Side-chain swaps in a minibinder against a bacterial four-helix bundle

The target is a bacterial four-helix bundle protein, possibly one domain of a longer chain. Its sequence: MMDYKSWIRQIDENFTKDPSWKMEVYRISLYLSDLCWVDTSLILEKRIFSLADQLYRSVGSISANIIEGYSRFSNKEKARFYEIALGSAREAKDWYFKSRHILGEEVYQNRIRILTSIIKLLNVMIVDRRKVAK

The site is a helical surface where nonpolar side chains lie among polar and charged ones. A 93-residue minibinder meets it with its second and third helices and nearby loops.

The starting binder: SLSEEDKAVLDELEAELAEAISAYKAGDNDGAKEALREFFYTLFAYEPKANPRLERIQTFYYFFKAVLETGEPQYAAFGDVDEEDIEAFKALL

Modelled complex:
């Protein structure tokens, strides 16, 4: 699997030229979604369909809610969507923990590191947007 | 205990953070943001074992990221933060 720097370099310009690409948490969450594509393929090989579905949905919801918040004009609405993304990131941590027996310890620890970074970046964004909205 | 490889990665993460802080102190906010991107490249490309040194480095990263983006370290955003870490971070700025 491709590392984060190499992954960024290969994303097509038609996607990355949008100003939303400047958000580091957005790039990281999409990177995680591509990693999760491979992870869920392994889980599906074990025929544990509900686990794969819930993992993929929770991971996909992170970036989806980040971009939704980015697109809102109101700082209060931005914060609300970033809070939803935070909830999705915490849910994804729970599903990755449950997936660790299939994915193995090394993969699991890598995904938890990425999710922890996403959660911390979202916390900064939420506090900032809530402060500005007052 | 940390391997020599893990120590080298931690040294690199600290150097990347120091470079970003130095740029910020010189008034070069764009340079600070660019330098800070290298931190995630290093962190995600290499998987050092969880350890207290790494935890502190990451804590300082997030404090500084908040300073760069919002003008203040936003300590409350990070939950129950060790006062020793707050004081050590203040000394860097």
């Amino acid at each position: 699997m491709m590392d984060y720097k190499s992954w960024i370099r290969q994303i097509d310009e038609n996607f990355t030229k949008d100003p939303s690409w400047k958000m580091e948490v957005y790039r990281i969450s999409l990177y995680l979604s591509d990693l999760c594509w491979v992870d869920t393929s392994l889980i599906l090989e074990k025929r544990i369909f509900s686990l794969a579905d819930q993992l993929y949905r929770s991971v996909g919801s992170i970036s989806a809610n980040i971009i939704e918040g980015y697109s809102r004009f109101s700082n209060k609405e931005k914060a609300r969507f970033y809070e939803i993304a935070l909830g999705s990131a915490r849910e994804a941590k729970d599903w990755y923990f449950k997936s660790r027996h299939i994915l193995g310890e090394e993969v699991y620890q890598n995904r938890i590191r990425i999710l922890t970074s996403i959660i911390k970046l979202l916390n900064v964004m939420i506090v900032d947007r809530r402060k500005v909205a007052k | 205990s940390l391997s020599e490889e893990d120590k080298a990665v931690l040294d690199e993460l600290e150097a990347e953070l120091a470079e970003a802080i130095s740029a910020y102190k010189a008034g070069d906010n764009d340079g600070a943001k660019e330098a800070l991107r290298e931190f995630f490249y290093t962190l995600f490309a290499y998987e050092p074992k969880a350890n207290p040194r790494l935890e502190r480095i990451q804590t300082f990263y997030y404090f500084f990221k908040a300073v760069l983006e919002t003008g203040e370290p936003q300590y409350a955003a990070f939950g129950d933060v060790d006062e020793e870490d707050i004081e050590a971070f203040k000394a860097l700025l």

However plausible they seem, all structures and binding effects here are computed, not measured. Each round makes one swap in the binder and compares the variant with the parent, the best design so far.

1. For binding to the target, is A66Y an upgrade or a downgrade? Prediction: a downgrade. In the binder's third helix, A66 rests against target V124. The tyrosine variant cannot be placed reliably on the target, perhaps because a ring needs more room than this spot offers. Alanine stays.

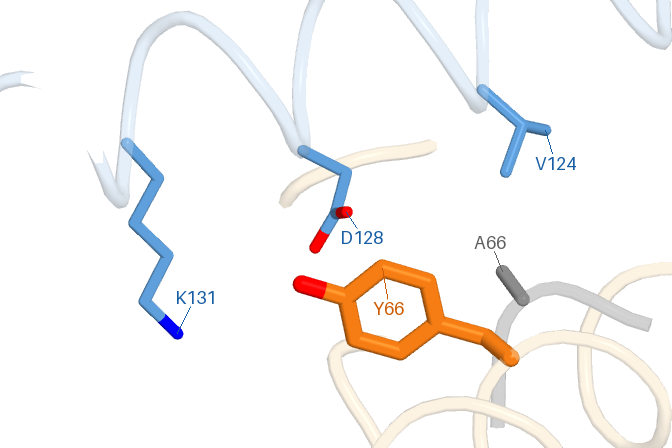
A66Y with target V124, D128 and K131, showing the old side chain in gray, the new one in orange and target residues in blue. In every panel, a dashed line is a polar contact in that particular model; the text counts only contacts that most of the models share.

2. Does L43H undermine what the parent does well? Prediction: yes, it does. Binder L43, in the second helix, lies against target R113. Leucine probably suits the hydrocarbon stretch of that arginine better than polar histidine does, though the variant's pose is uncertain. Leucine is kept.

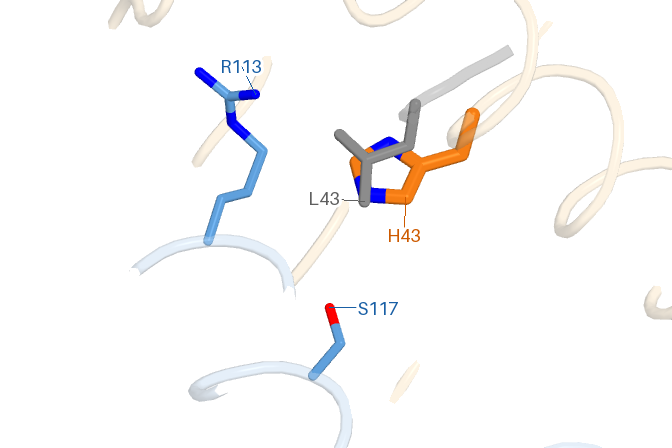
L43H with target R113 and S117.

3. Does E47A reduce the binder's hold on the target? Prediction: yes, the hold is reduced. Binder loop residue E47 touches target N110 and hydrogen-bonds to it, while sitting near the like-charged target E106. The variant has no dependable pose, but losing the bond may cost more than relieving the repulsion gains. Glutamate remains.

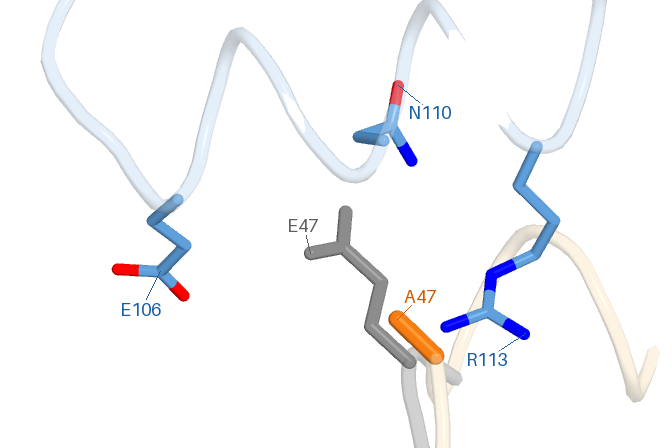
E47A with target E106, N110 and R113.

4. Imagine the parent changed only by A77L: how would its affinity compare? Prediction: higher affinity. Binder loop residue A77 touches target N123 and V127. Leucine also reaches target V124, and this wider nonpolar coverage plausibly outweighs a lost backbone hydrogen bond to N123. Elsewhere, binder T70 gains a backbone hydrogen bond to target K131, binder E69 settles against V124 near target D128, and binder F44 loses touch with target S117. A77L is carried forward.

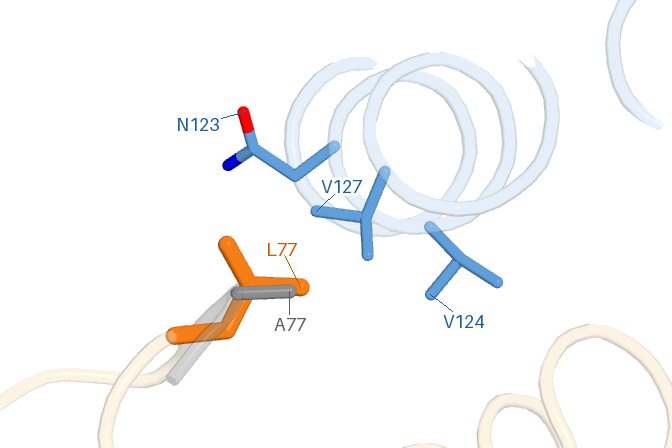
A77L with target N123, V124 and V127.

5. What is the binding outcome of F40M? Prediction: impaired binding. From the second helix, binder F40 spans target Y4, E24, I28, S117 and L121. Methionine is also nonpolar, but its flexible chain may fill this broad space less well than a flat ring. Its placement is unresolved, and the parent stands.

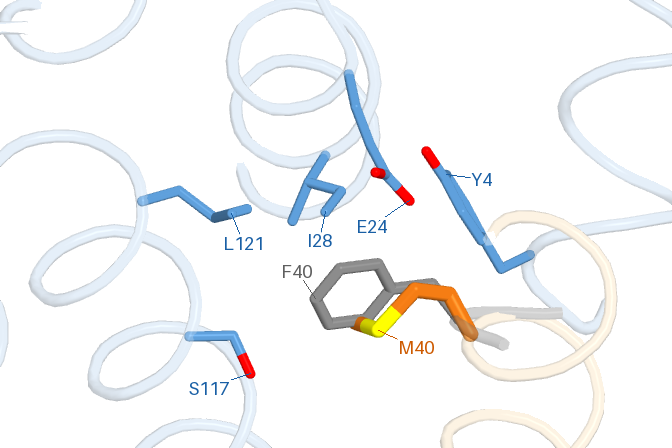
F40M with target Y4, E24, I28, S117 and L121.

6. Would F40E make the binder better? Prediction: probably not; it looks far worse. No trustworthy pose emerges. Glutamate in the ring's place would bring a negative charge beside target E24 and against nonpolar target I28 and L121, which could explain why it fares worse than methionine. Phenylalanine stays.

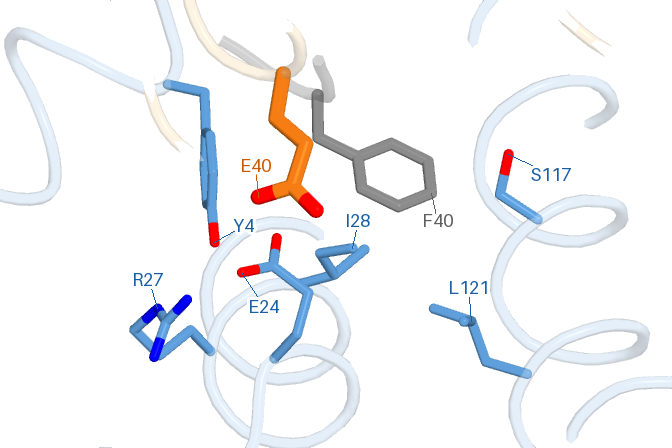
F40E with target Y4, E24, R27, I28, S117 and L121.

7. Is F44L an upgrade or a downgrade for binding? Prediction: a large downgrade. Binder F44, one helical turn beyond F40, nestles against target Y4, I28 and I114. The leucine variant cannot be positioned with confidence. The size or shape of the ring seems to matter beyond its nonpolar character, and F44 is retained.

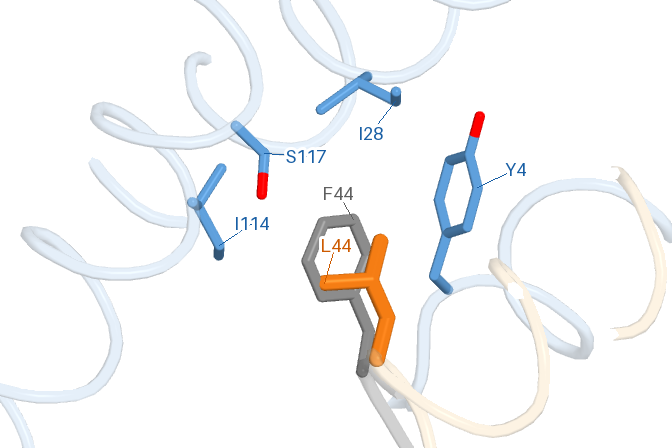
F44L with target Y4, I28, I114 and S117.

8. Does T70Q undermine the parent's binding? Prediction: yes, severely. Binder T70, in the third helix, touches target D128 and makes a backbone hydrogen bond to target K131. Glutamine's longer chain may disturb this close approach, although there is no reliable pose to confirm it. The swap is dropped.

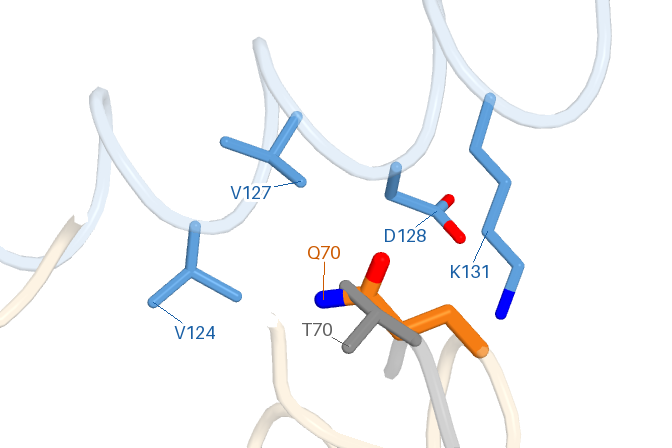
T70Q with target V124, V127, D128 and K131.

9. Does F78K loosen the binder's hold? Prediction: yes, the hold is greatly reduced. Binder loop residue F78 leans on target V124. Lysine replaces the ring with a flexible, charged chain, presumably a poor partner for valine, and its contacts remain uncertain. The parent is unchanged.

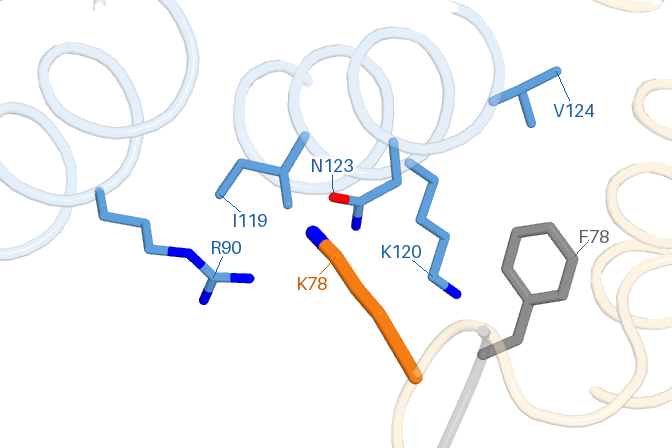
F78K laid onto the earlier design's pose, with target R90, I119, K120, N123 and V124.

10. If only E69V separates a variant from the parent, how does its affinity compare? Prediction: higher affinity. In the third helix, binder E69 touches target V124 but holds a negative charge near target D128. Valine contacts both, so the gain probably comes from removing repulsion and giving V124 a nonpolar neighbor. This variant becomes the parent.

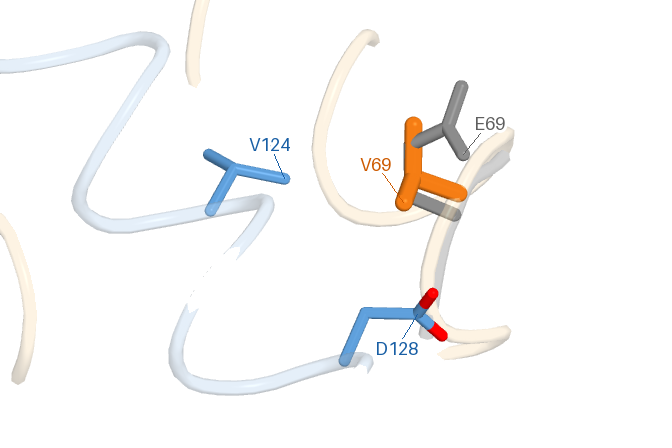
E69V with target V124 and D128.

11. What does A50D do to binding? Prediction: binding is roughly unchanged. Binder loop residue A50 has no consistent contact with the target, whereas aspartate forms a salt bridge with target R113. The attraction may only repay the cost of drawing both charges away from water. Alanine stays.

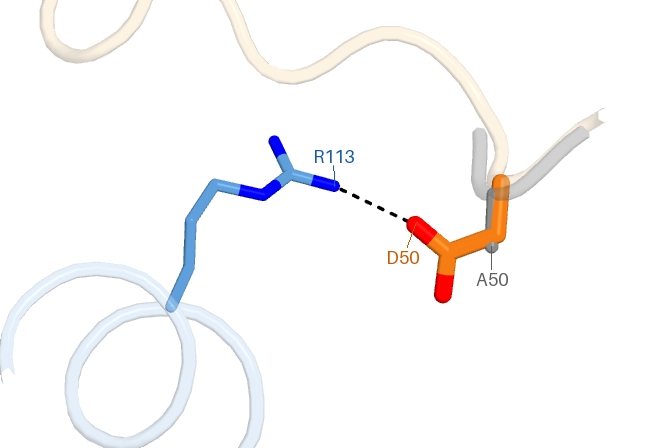
A50D with target R113.

12. Would P48G make the binder better? Prediction: probably, yes. In this parent, loop residue P48 only grazes target R113, and glycine does the same. The differences lie elsewhere: binder Y46 gains a backbone hydrogen bond to R113, binder F44 regains target S117, and binder R37 no longer sits near the like-charged target R27. A more flexible loop may let the second helix settle better. P48G joins the parent.

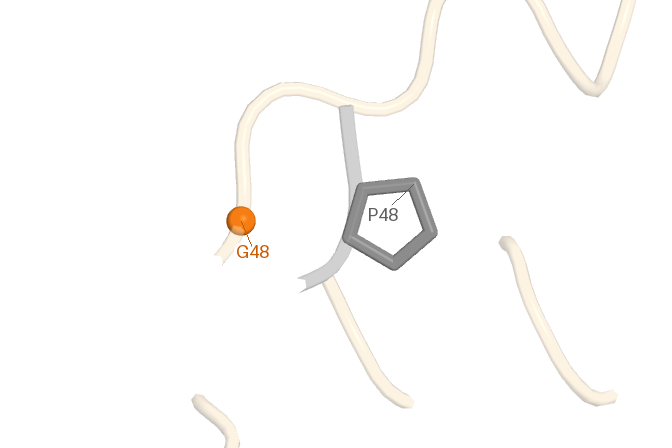
P48G, with no target residue close enough to be drawn.

13. Is the F78R variant an upgrade or a downgrade? Prediction: a large downgrade. Binder F78 now lies against target K120 as well as V124. Arginine yields no credible pose, and its failure alongside lysine suggests that a positive charge cannot replace the ring beside K120. Phenylalanine is kept.

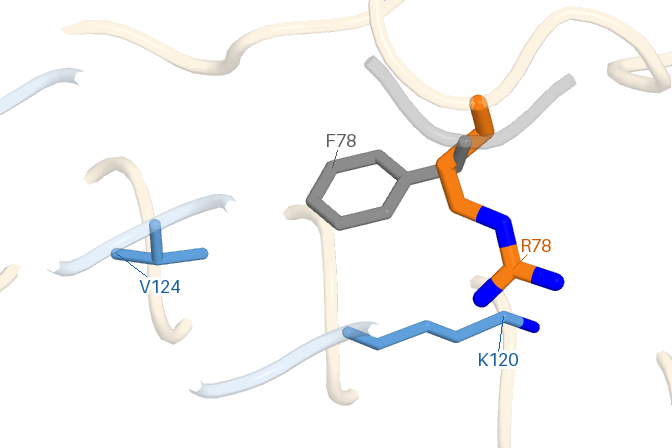
F78R laid onto the earlier design's pose, with target K120 and V124.

14. Does L77F undermine what the parent achieves? Prediction: yes, badly. Binder L77 covers target N123, V124 and V127. Phenylalanine keeps N123 and V127 but misses V124, and neighboring binder F78 loses target K120. The bulky ring may push the loop out of position. Leucine remains.

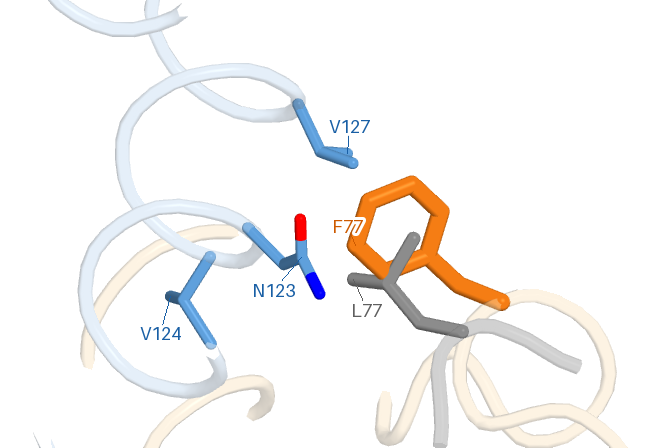
L77F with target N123, V124 and V127.

15. Does Y62F weaken the hold on the target? Prediction: no, the hold becomes firmer. Binder Y62, in the third helix, hydrogen-bonds to target S117 and rests on target K120 and L121. Phenylalanine gives up the bond yet sits against all three. Burying the hydroxyl may cost more than its bond returns. Y62F is carried forward.

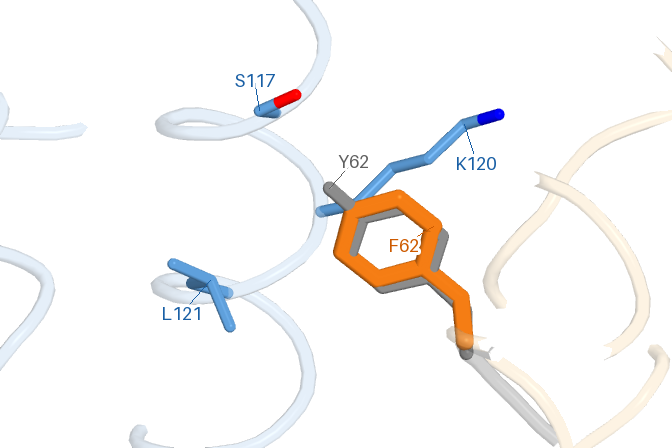
Y62F with target S117, K120 and L121.

16. Picture the parent with just K65V added: how does affinity compare? Prediction: comparable affinity. Binder K65, in the third helix, lies against target L121, while the shorter valine only brushes target L121 and V124. Binder A66 gains contact with V124, but binder F40 loses target S117 and binder R37 again nears target R27. These shifts may cancel, and lysine stays.

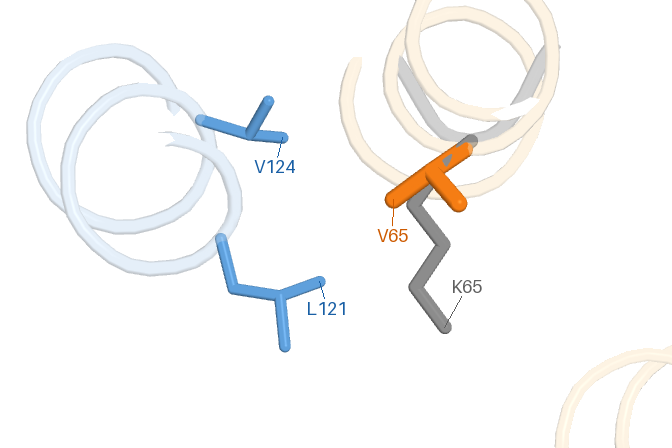
K65V with target L121 and V124.

17. What is the binding outcome of A50D on the present parent? Prediction: essentially unchanged binding. Alanine still has no steady partner, and aspartate again pairs with target R113, now joined by a backbone hydrogen bond from binder G48 to that arginine. The added contacts bring no clear benefit, so the swap is left out.

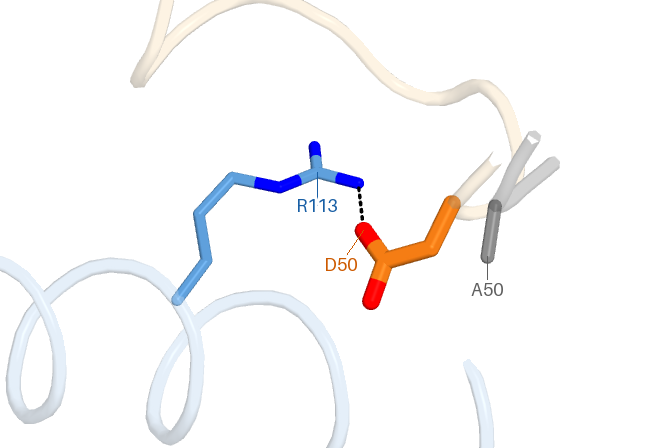
A50D with target R113.

18. Would Y41R make the binder better? Prediction: probably not; it looks far worse. Binder Y41, in the second helix, spreads over target Y4, K5 and I8. The variant's pose is unreliable, but arginine would remove an aromatic surface and bring positive charge near K5, and either could hurt. Tyrosine is retained.

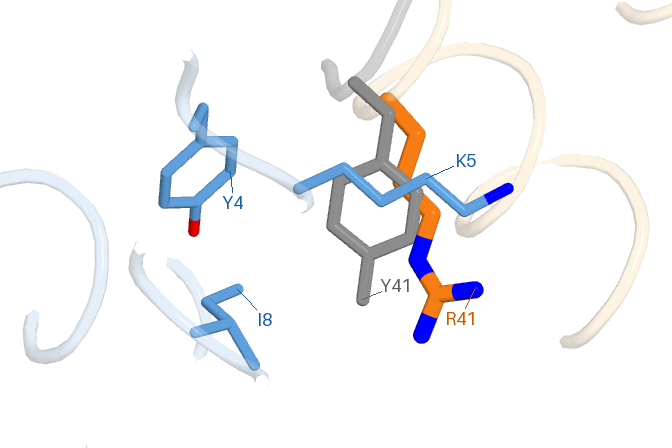
Y41R laid onto the earlier design's pose, with target Y4, K5 and I8.

19. For binding, is L77V an upgrade or a downgrade? Prediction: neither; a sideways move. Valine keeps target N123 and V127 and gives up target V124, while binder Q74 gains contact with V127. Since valine also misses V124, that loss alone cannot explain phenylalanine's poor showing here, and excess bulk is the likelier cause. Leucine stays.

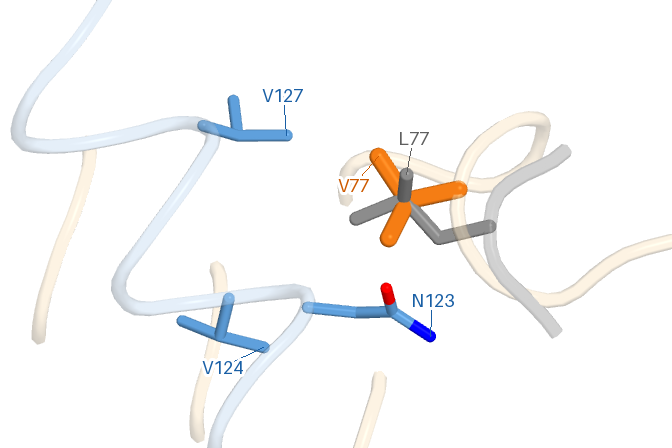
L77V with target N123, V124 and V127.

The best design in the series is P48G+Y62F+E69V+A77L. It is predicted to bind far better than the start, and its interface is modelled with confidence.

Its sequence: SLSEEDKAVLDELEAELAEAISAYKAGDNDGAKEALREFFYTLFAYEGKANPRLERIQTFYFFFKAVLVTGEPQYALFGDVDEEDIEAFKALL

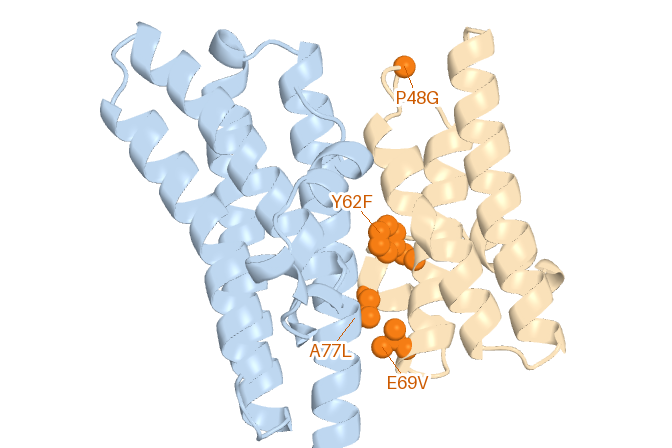
The final complex, with the target in pale blue, the binder in pale orange and side chains that differ from the start as orange spheres.

What does this target want from a binder? The predictions favor aromatic side chains at binder F40, F44 and Y41, gathered around target Y4, and at binder F78, against target K120 and V124. Binder position 62 does better with phenylalanine than tyrosine. Near target V124 and V127, moderately sized aliphatic groups are favored: valine at binder position 69, and leucine or valine at 77.

Around this core, the predictions favor leucine at binder position 43, glycine over proline at 48, and compact alanine and threonine at 66 and 70. Binder E47 outperforms alanine in the starting design, though it is not among the final contacts. Position 65 accepts lysine or valine, and a salt bridge from position 50 adds no evident benefit.

The predictions argue against replacing the rings at binder positions 40, 41 and 78 with charged groups, or those at 40 and 44 with smaller nonpolar chains. They also disfavor a negative charge at 69, beside target D128, and oversized side chains at binder positions 66, 70 and 77.